# Mutational analysis of a minibinder against glutamate-ammonia-ligase adenylyltransferase

The starting design was a helical minibinder of 76 residues that rested its second and third helices against glutamate-ammonia-ligase adenylyltransferase from Pseudomonadota. All structures and binding outcomes described here were computed predictions, not measurements.

Target sequence: MPMPMPKLPKLAYWQWIVLVVILSLAADWILNRPDPRAREINAAIQAKASDRLNNYPYRFRAVRVNGDTAVLTTPRNVQVPAFRFIGVIHPEINVKNPNDPAFIAAETELGLVQSEVAAIAAAQPGIKLIQWELDKSWLASHGIEVQ

Starting binder sequence: ESAEVAAALAFVRRLRRRYDYAGGDDGPEVRRELEALYAAFTNNQGTYDKKELPLAFEIQFWLERELRRLEEEANQ

Here is the predicted structure of the unmutated complex.
């Protein structure tokens, strides 16, 4: 005799809701699972990075590849402008003054390292385009909440 | 692409000159237009070619600084 099936009128609805949630999370997790191609890009970044990129206090990295597009992390976007990020990694810089030469130099450094990591990623086989994804976990760990 | 980025930079320069010439009277309109350009350059919705990335980042940072300068001028 196979195991008896329980009666599920209300529990079936709850179990069905839970199942849909789990399947949706599993599908999201599978669709967003790290791509082996992203690992190859990260190995290339590690192998080819200049001293400037290697010494930069934020590690840019590939998180996935969608077709011919590599998705890389970034610590800044419209909601988290560069001066907030720079203020975290360089607390000695007066980021409140947009004309401060040290702040402008820090922005230039950020642009240089971000451009370098993108160039390394774009040189990998099958990669034509770069997209940037906000690194919310890094920002949260440094006291910057993002929705 | 590179022409789009250069045109956006030239547009930002024209907007700033209009604001300075008007003595700040156009500030809210100039600010809104600069914010829209900043969002467009920053949101990564138009993936940039790797040759254009340094200029695109320079424009993004310049827009960020200009918006902050306009805020400081409005608070004086």
């Amino acid at each position: 005799m196979p195991m008896p099936m329980p009666k599920l009128p209300k529990l079936a609805y709850w179990q069905w809701i839970v199942l849909v949630v789990i399947l949706s999370l599993a599908a999201d997790w599978i669709l967003n699972r790290p791509d082996p191609r992203a690992r190859e890009i990260n190995a290339a970044i590690q192998a080819k990075a200049s001293d400037r990129l290697n010494n930069y206090p934020y590690r840019f990295r590939a998180v996935r590849v969608n077709g011919d597009t590599a998705v890389l992390t970034t610590p800044r976007n419209v909601q988290v402008p560069a001066f907030r990020f720079i203020g975290v990694i360089h607390p000695e810089i007066n980021v409140k003054n947009p004309n401060d030469p040290a702040f402008i130099a820090a922005e230039t450094e950020l642009g240089l390292v971000q451009s370098e990591v993108a160039a390394i990623a774009a040189a990998q086989p099958g990669i034509k385009l770069i997209q940037w994804e906000l690194d919310k976990s890094w920002l949260a760990s440094h006291g910057i909440e993002v929705q | 692409e590179s022409a789009e980025v250069a045109a956006a930079l030239a547009f930002v320069r024209r907007l700033r000159r209009r604001y300075d010439y008007a003595g700040g009277d156009d500030g809210p309109e100039v600010r809104r237009e600069l914010e829209a350009l900043y969002a467009a350059f920053t949101n990564n919705q138009g993936t940039y070619d790797k040759k254009e990335l340094p200029l695109a980042f320079e424009i993004q940072f310049w827009l960020e600084r200009e918006l902050r300068r306009l805020e400081e001028e409005a608070n004086q």

The binder's third helix ran along the target helix spanning Phe103 to Ala122 and reached the loop around Pro98. Its second helix lay against target Asn77 and Val78 and extended toward a strand at Leu129. Each variant was made from, and compared with, the best design so far, termed the baseline.

## E64I

Binder Glu64, in the third helix, touched target Pro81 and Ala82 and hydrogen-bonded to the Ala82 backbone, close to the like-charged Glu107. Isoleucine here was predicted to be unfavorable for binding. The variant could not be placed reliably, and losing the hydrogen bond may have outweighed any relief of repulsion.

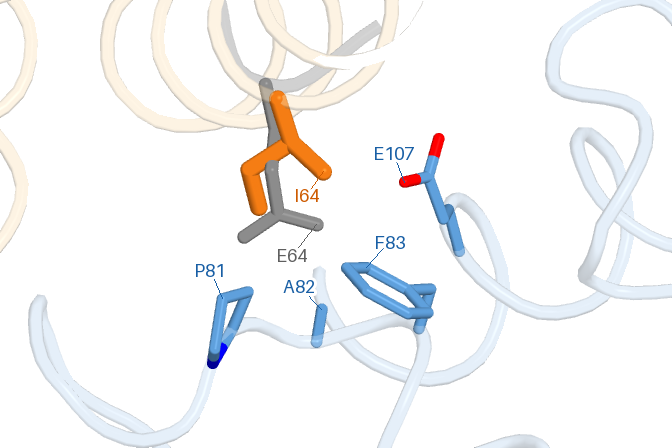
E64I overlaid on the earlier pose, with the old side chain gray, the new orange, and target Pro81, Ala82, Phe83 and Glu107 blue. The close-ups each come from a single predicted structure, whose polar contacts are dashed; the text goes by what most predictions agree on, which may be fewer bonds.

## Y38R

Binder Tyr38, in the second helix, leaned on target Val78. The Y38R variant gained predicted affinity and became the baseline. Arginine kept that contact and added a hydrogen bond to the Val78 backbone, suggesting that a long side chain with a donor tip suited this loop.

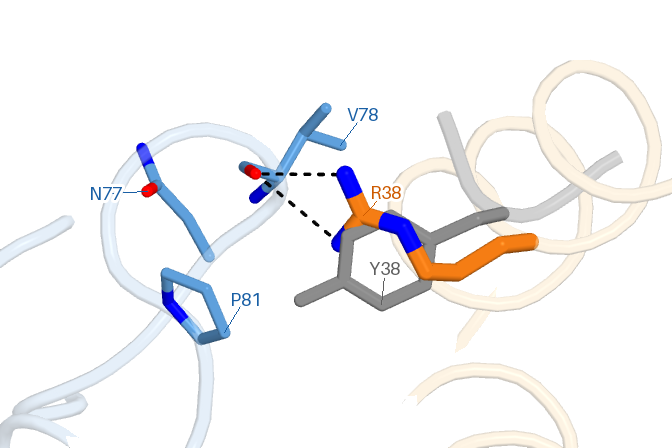
Y38R beside target Asn77, Val78 and Pro81.

## F61L

Binder Phe61, midway along the third helix, sat among target Arg76, Ala82, Glu107, Leu110 and Gly111. F61L made predicted binding much weaker. No dependable pose emerged; in this background, the smaller leucine perhaps filled the site too poorly.

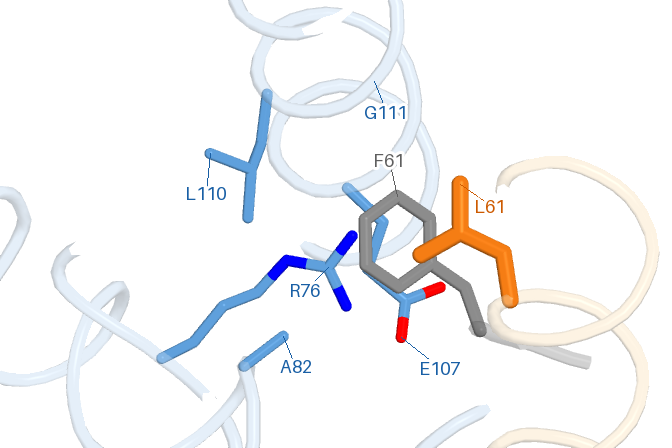
F61L among target Arg76, Ala82, Glu107, Leu110 and Gly111.

## R38F

R38F replaced the binder arginine that touched target Val78 and bonded to its backbone. The variant was expected to bind far worse. Phenylalanine still met Val78, and binder Leu53 and Glu64 gained contacts with target Ala118 and Ala82, respectively. The ring could not supply the hydrogen bond, however, which probably contributed to the loss.

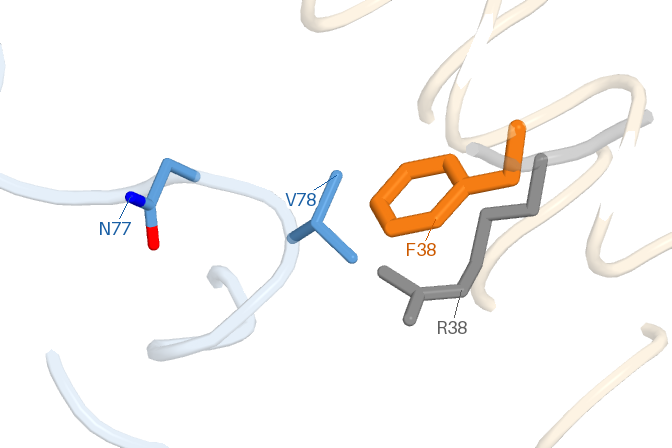
R38F beside target Asn77 and Val78.

## Y48H/R65E

Binder Tyr48, in a loop, had no stable target contact, whereas Arg65, in the third helix, lay against target Pro98, Phe103 and Ile104 and formed a salt bridge with Glu107. Under Y48H/R65E, computed affinity fell sharply. The binding geometry became uncertain. Placing an acid beside Glu107 was a plausible cause, although this variant did not separate the mutations.

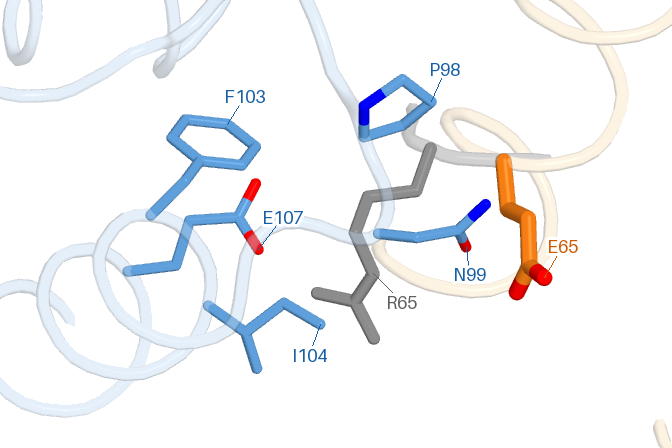
R65E overlaid on the earlier pose, near target Pro98, Phe103, Ile104 and Glu107.

## G46W/R68V

Binder Gly46, in the second helix, grazed target Leu129, Ile130 and Trp132. Arg68, in the third, touched target Phe83 and bonded to the Val95 backbone. Modeling suggested that G46W/R68V greatly loosened binding. No convincing complex formed; crowding by tryptophan, the short reach of valine, or both may have been responsible.

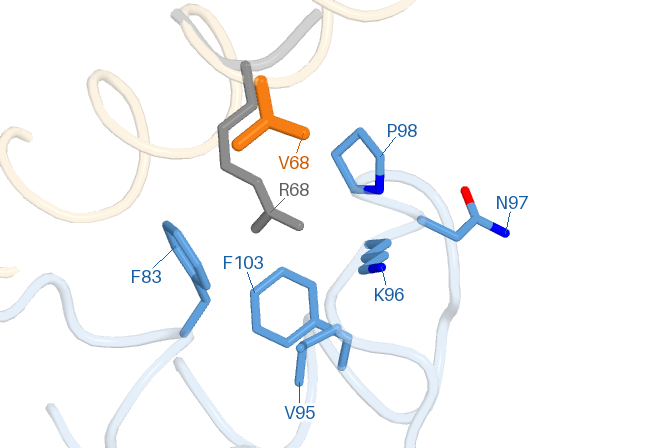
R68V near target Phe83, Val95, Pro98 and Phe103.

## F61Q

F61Q put an amide where the binder's ring had contacted target Arg76, Ala82, Glu107, Leu110 and Gly111. The prediction was strongly unfavorable, and the binder's position was unresolved. Polar, flexible glutamine presumably substituted poorly for a broad nonpolar surface.

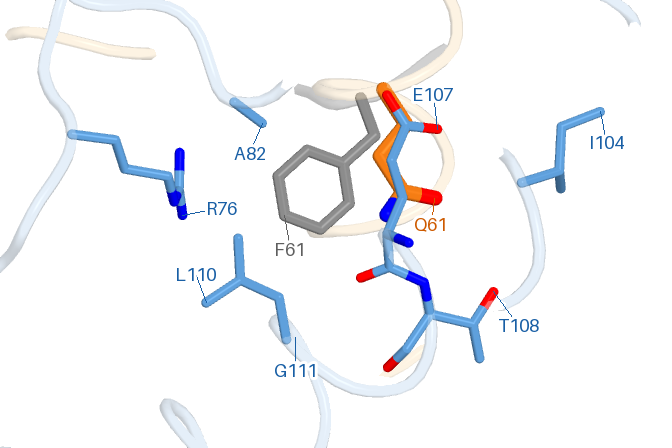
F61Q overlaid on the earlier pose, among target Arg76, Ala82, Glu107, Leu110 and Gly111.

## T42Y/K50P/R68L

Binder Thr42, in the second helix, touched target Asn77 and Val78. Binder Lys50, at the start of the third, brushed target Ala119, while Arg68 met target Phe83 and the Val95 backbone. The T42Y/K50P/R68L variant gained predicted affinity, and these mutations joined Y38R in the baseline.

Tyr42 retained the threonine's contacts and added a hydrogen bond to target Arg76. Pro50 settled against Ala119, and Leu68 kept Phe83 while exchanging the backbone bond for contact with target Pro98. Binder Arg38 also bonded to the Asn77 backbone, and binder Glu64 no longer lay close to target Glu107. Added hydrogen bonding and nonpolar packing may both have helped, with proline tolerated because it fell at a helix start, but no single mutation could be credited.

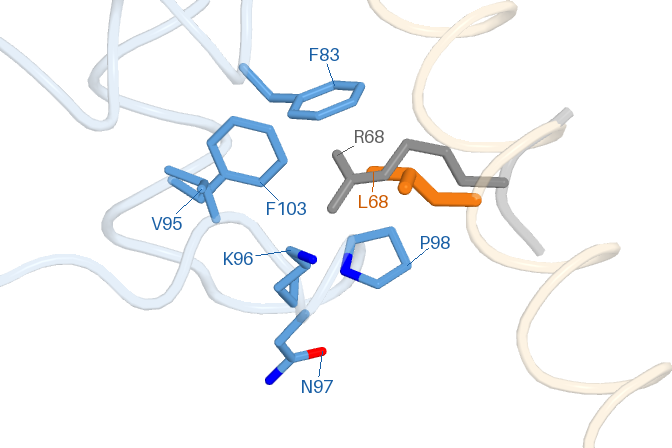
R68L near target Phe83, Val95, Pro98 and Phe103.

## R65E

R65E alone reversed the charge of the binder residue that paired with target Glu107 and touched Pro98, Phe103 and Ile104. It made modeled binding far weaker and left no trustworthy pose. Replacing a salt bridge with repulsion, along with losing arginine's long packing surface, was the likely explanation.

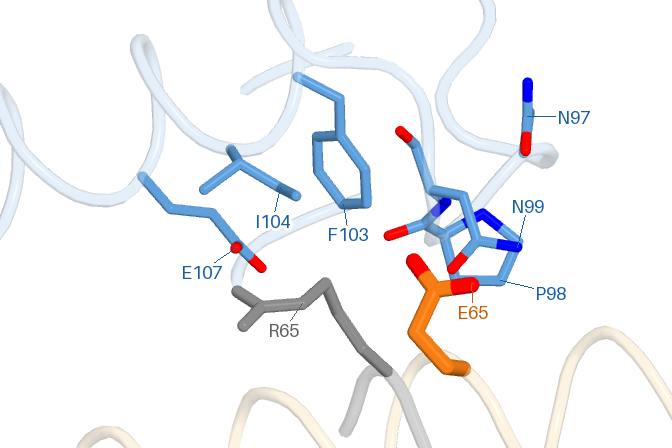
R65E overlaid on the earlier pose, beside target Pro98, Phe103, Ile104 and Glu107.

## E72L

Binder Glu72, late in the third helix, only skimmed target Lys96. The E72L variant was predicted to bind about equally well and was not retained. Leucine reached target Pro98, but this peripheral contact apparently added little.

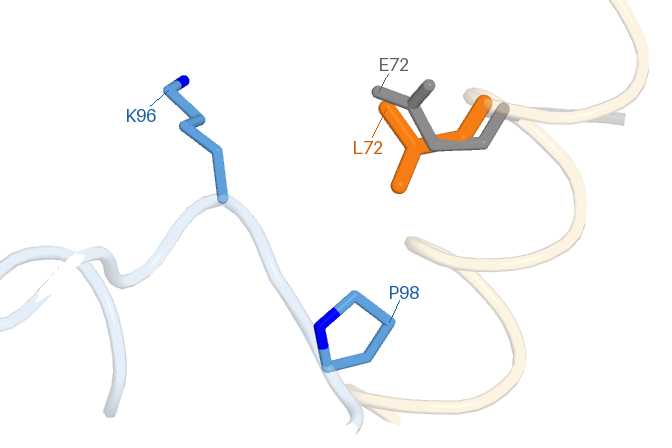
E72L beside target Lys96 and Pro98.

## E58R/E64P/R65Q

Along the binder's third helix, Glu58 hydrogen-bonded to target Thr108, Glu64 engaged target Pro81 and the Ala82 backbone, and Arg65 paired with target Glu107. Under E58R/E64P/R65Q, predicted affinity dropped steeply. The complex was poorly defined. Several polar interactions were at risk together, and a mid-helix proline may also have distorted the binder.

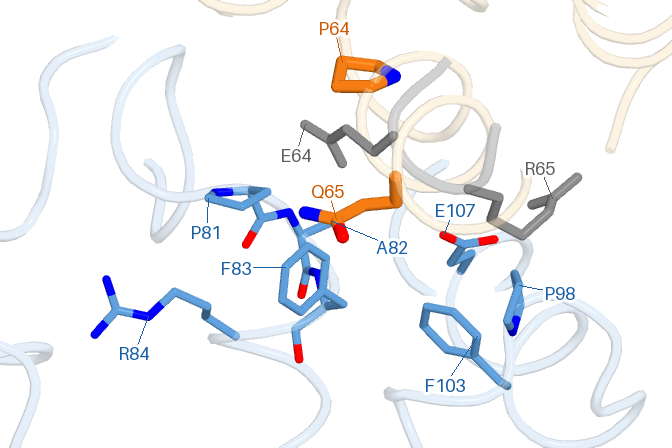
R65Q and E64P overlaid on the earlier pose, near target Pro81, Ala82, Pro98 and Glu107.

## R38A/E58K/F61L

Binder Arg38 bonded to the target backbone at Asn77 and Val78, Glu58 bonded to target Thr108, and Phe61 filled the site beside target Leu110. Modeling suggested that R38A/E58K/F61L loosened binding severely relative to the baseline. No reliable arrangement was found. F61L had already been costly alone, and removing hydrogen-bonding partners may have compounded the damage.

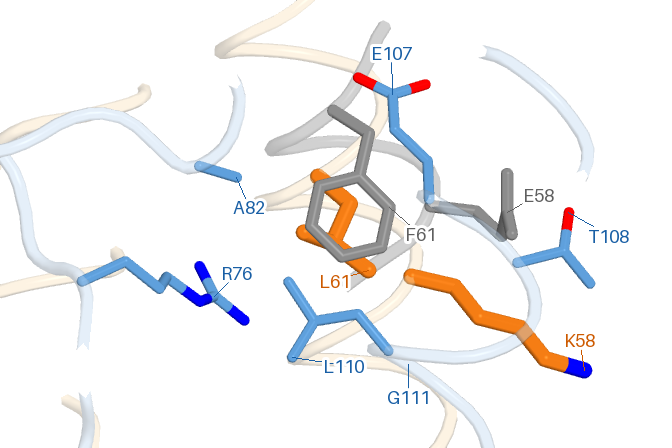
F61L and E58K near target Arg76, Glu107, Thr108 and Leu110.

## Y42E/E64K/R65Q

Binder Tyr42, Glu64 and Arg65 made polar contacts with target Arg76, Ala82 and Glu107, respectively. Their joint replacement was computed to be highly unfavorable. The binder had no well-defined placement, possibly because contacts on both helices were disturbed at once.

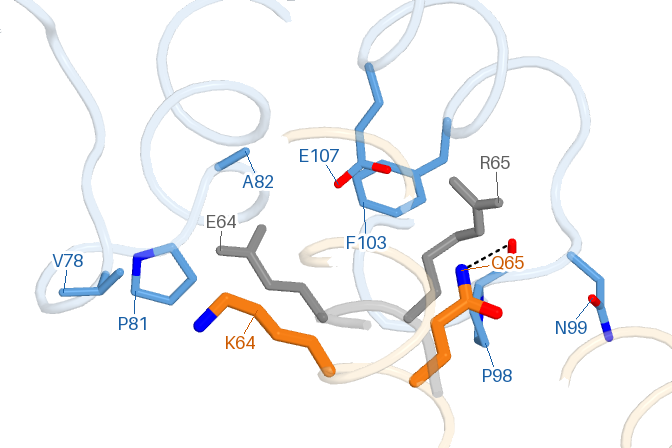
R65Q and E64K near target Pro81, Ala82, Pro98 and Glu107.

## R65M/E72K

Binder Arg65 bridged to target Glu107 amid nonpolar contacts, while binder Glu72 lightly touched target Lys96. The R65M/E72K variant lost much of its predicted affinity, and its pose was uncertain. Methionine offered length without charge, hinting that packing alone was insufficient at position 65, although the new lysine near Lys96 could also have hurt.

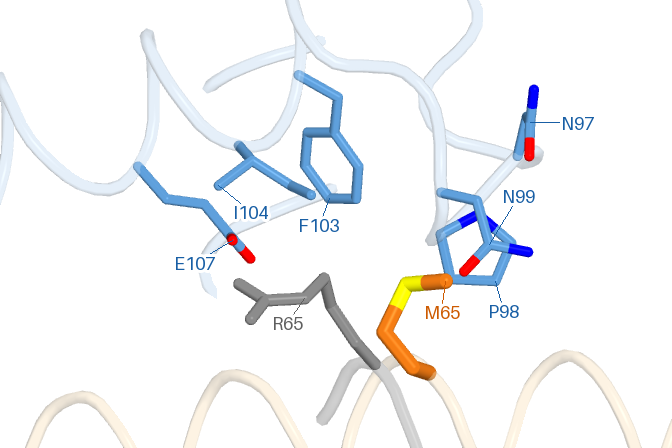
R65M overlaid on the earlier pose, beside target Pro98, Phe103, Ile104 and Glu107.

## V5F/Y48R

Neither Val5, in the binder's first helix, nor its loop residue Tyr48 contacted the target consistently. V5F/Y48R made predicted binding stronger, and both mutations entered the baseline. Neither new side chain formed a lasting target contact, although binder Leu68 now also touched target Phe103. The contacts did not clearly explain the gain, which may have been indirect.

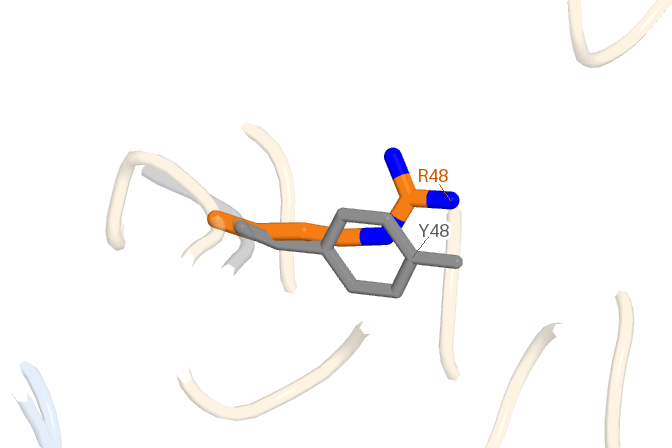
Y48R on the binder, with no target residue near enough to be drawn.

## F61L/E72L

Binder Phe61 still lay among target Arg76, Ala82, Glu107, Leu110 and Gly111, while Glu72 had no regular target partner. The F61L/E72L variant was expected to bind about as well as the baseline, which was kept. Leu61 touched only Glu107, and Leu72 met target Pro98. Leucine at position 61 was thus tolerated here, unlike before; the accumulated mutations, Leu72, or both may have compensated.

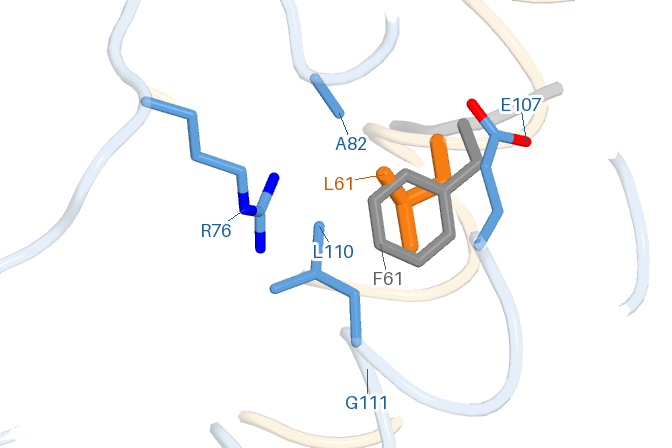
F61L beside target Arg76, Ala82, Glu107, Leu110 and Gly111.

## V5F/Y38R/T42Y/Y48R/K50P/R68L

The best design overall carried these six mutations. Its interface was modeled with confidence, and its predicted binding was far better than that of the starting design.

Final binder sequence: ESAEFAAALAFVRRLRRRYDYAGGDDGPEVRRELEALRAAFYNNQGTRDPKELPLAFEIQFWLERELLRLEEEANQ

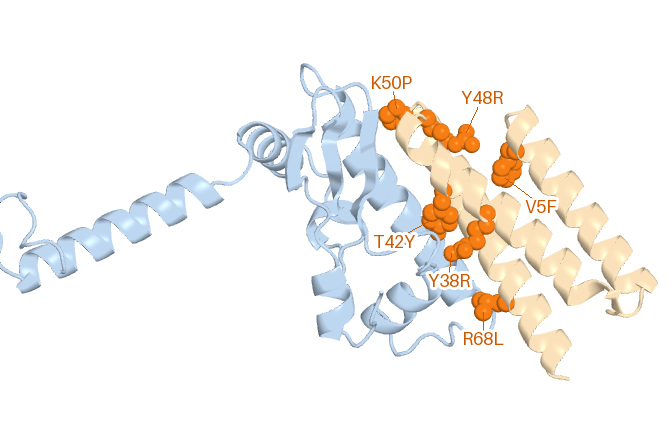
The whole final complex, with the target pale blue, the binder pale orange, and side chains differing from the start as orange spheres.

On the binder's third helix, the predictions favored phenylalanine at 61, beside target Leu110 and Gly111, and arginine at 65, paired with target Glu107. Binder Glu64 was preferred to isoleucine at the target's Ala82 backbone, even though it again lay near Glu107 in the final complex. Binder Phe57 added packing, and Glu58, Gln60 and Arg69 added hydrogen bonds, though none was tested alone.

On the second helix, the predictions favored a long hydrogen-bond donor, arginine, at 38, facing the target's Asn77 and Val78 backbone. Tyrosine at 42, proline at 50 and nonpolar leucine at 68 were favored as a group, as were Phe5 and Arg48 without direct contact. The predictions argued against phenylalanine at 38, an acid at 65 and glutamine at 61, while leucine at 61 was tolerated in only one context. Every variant that gave up Arg65 was predicted to bind far more weakly.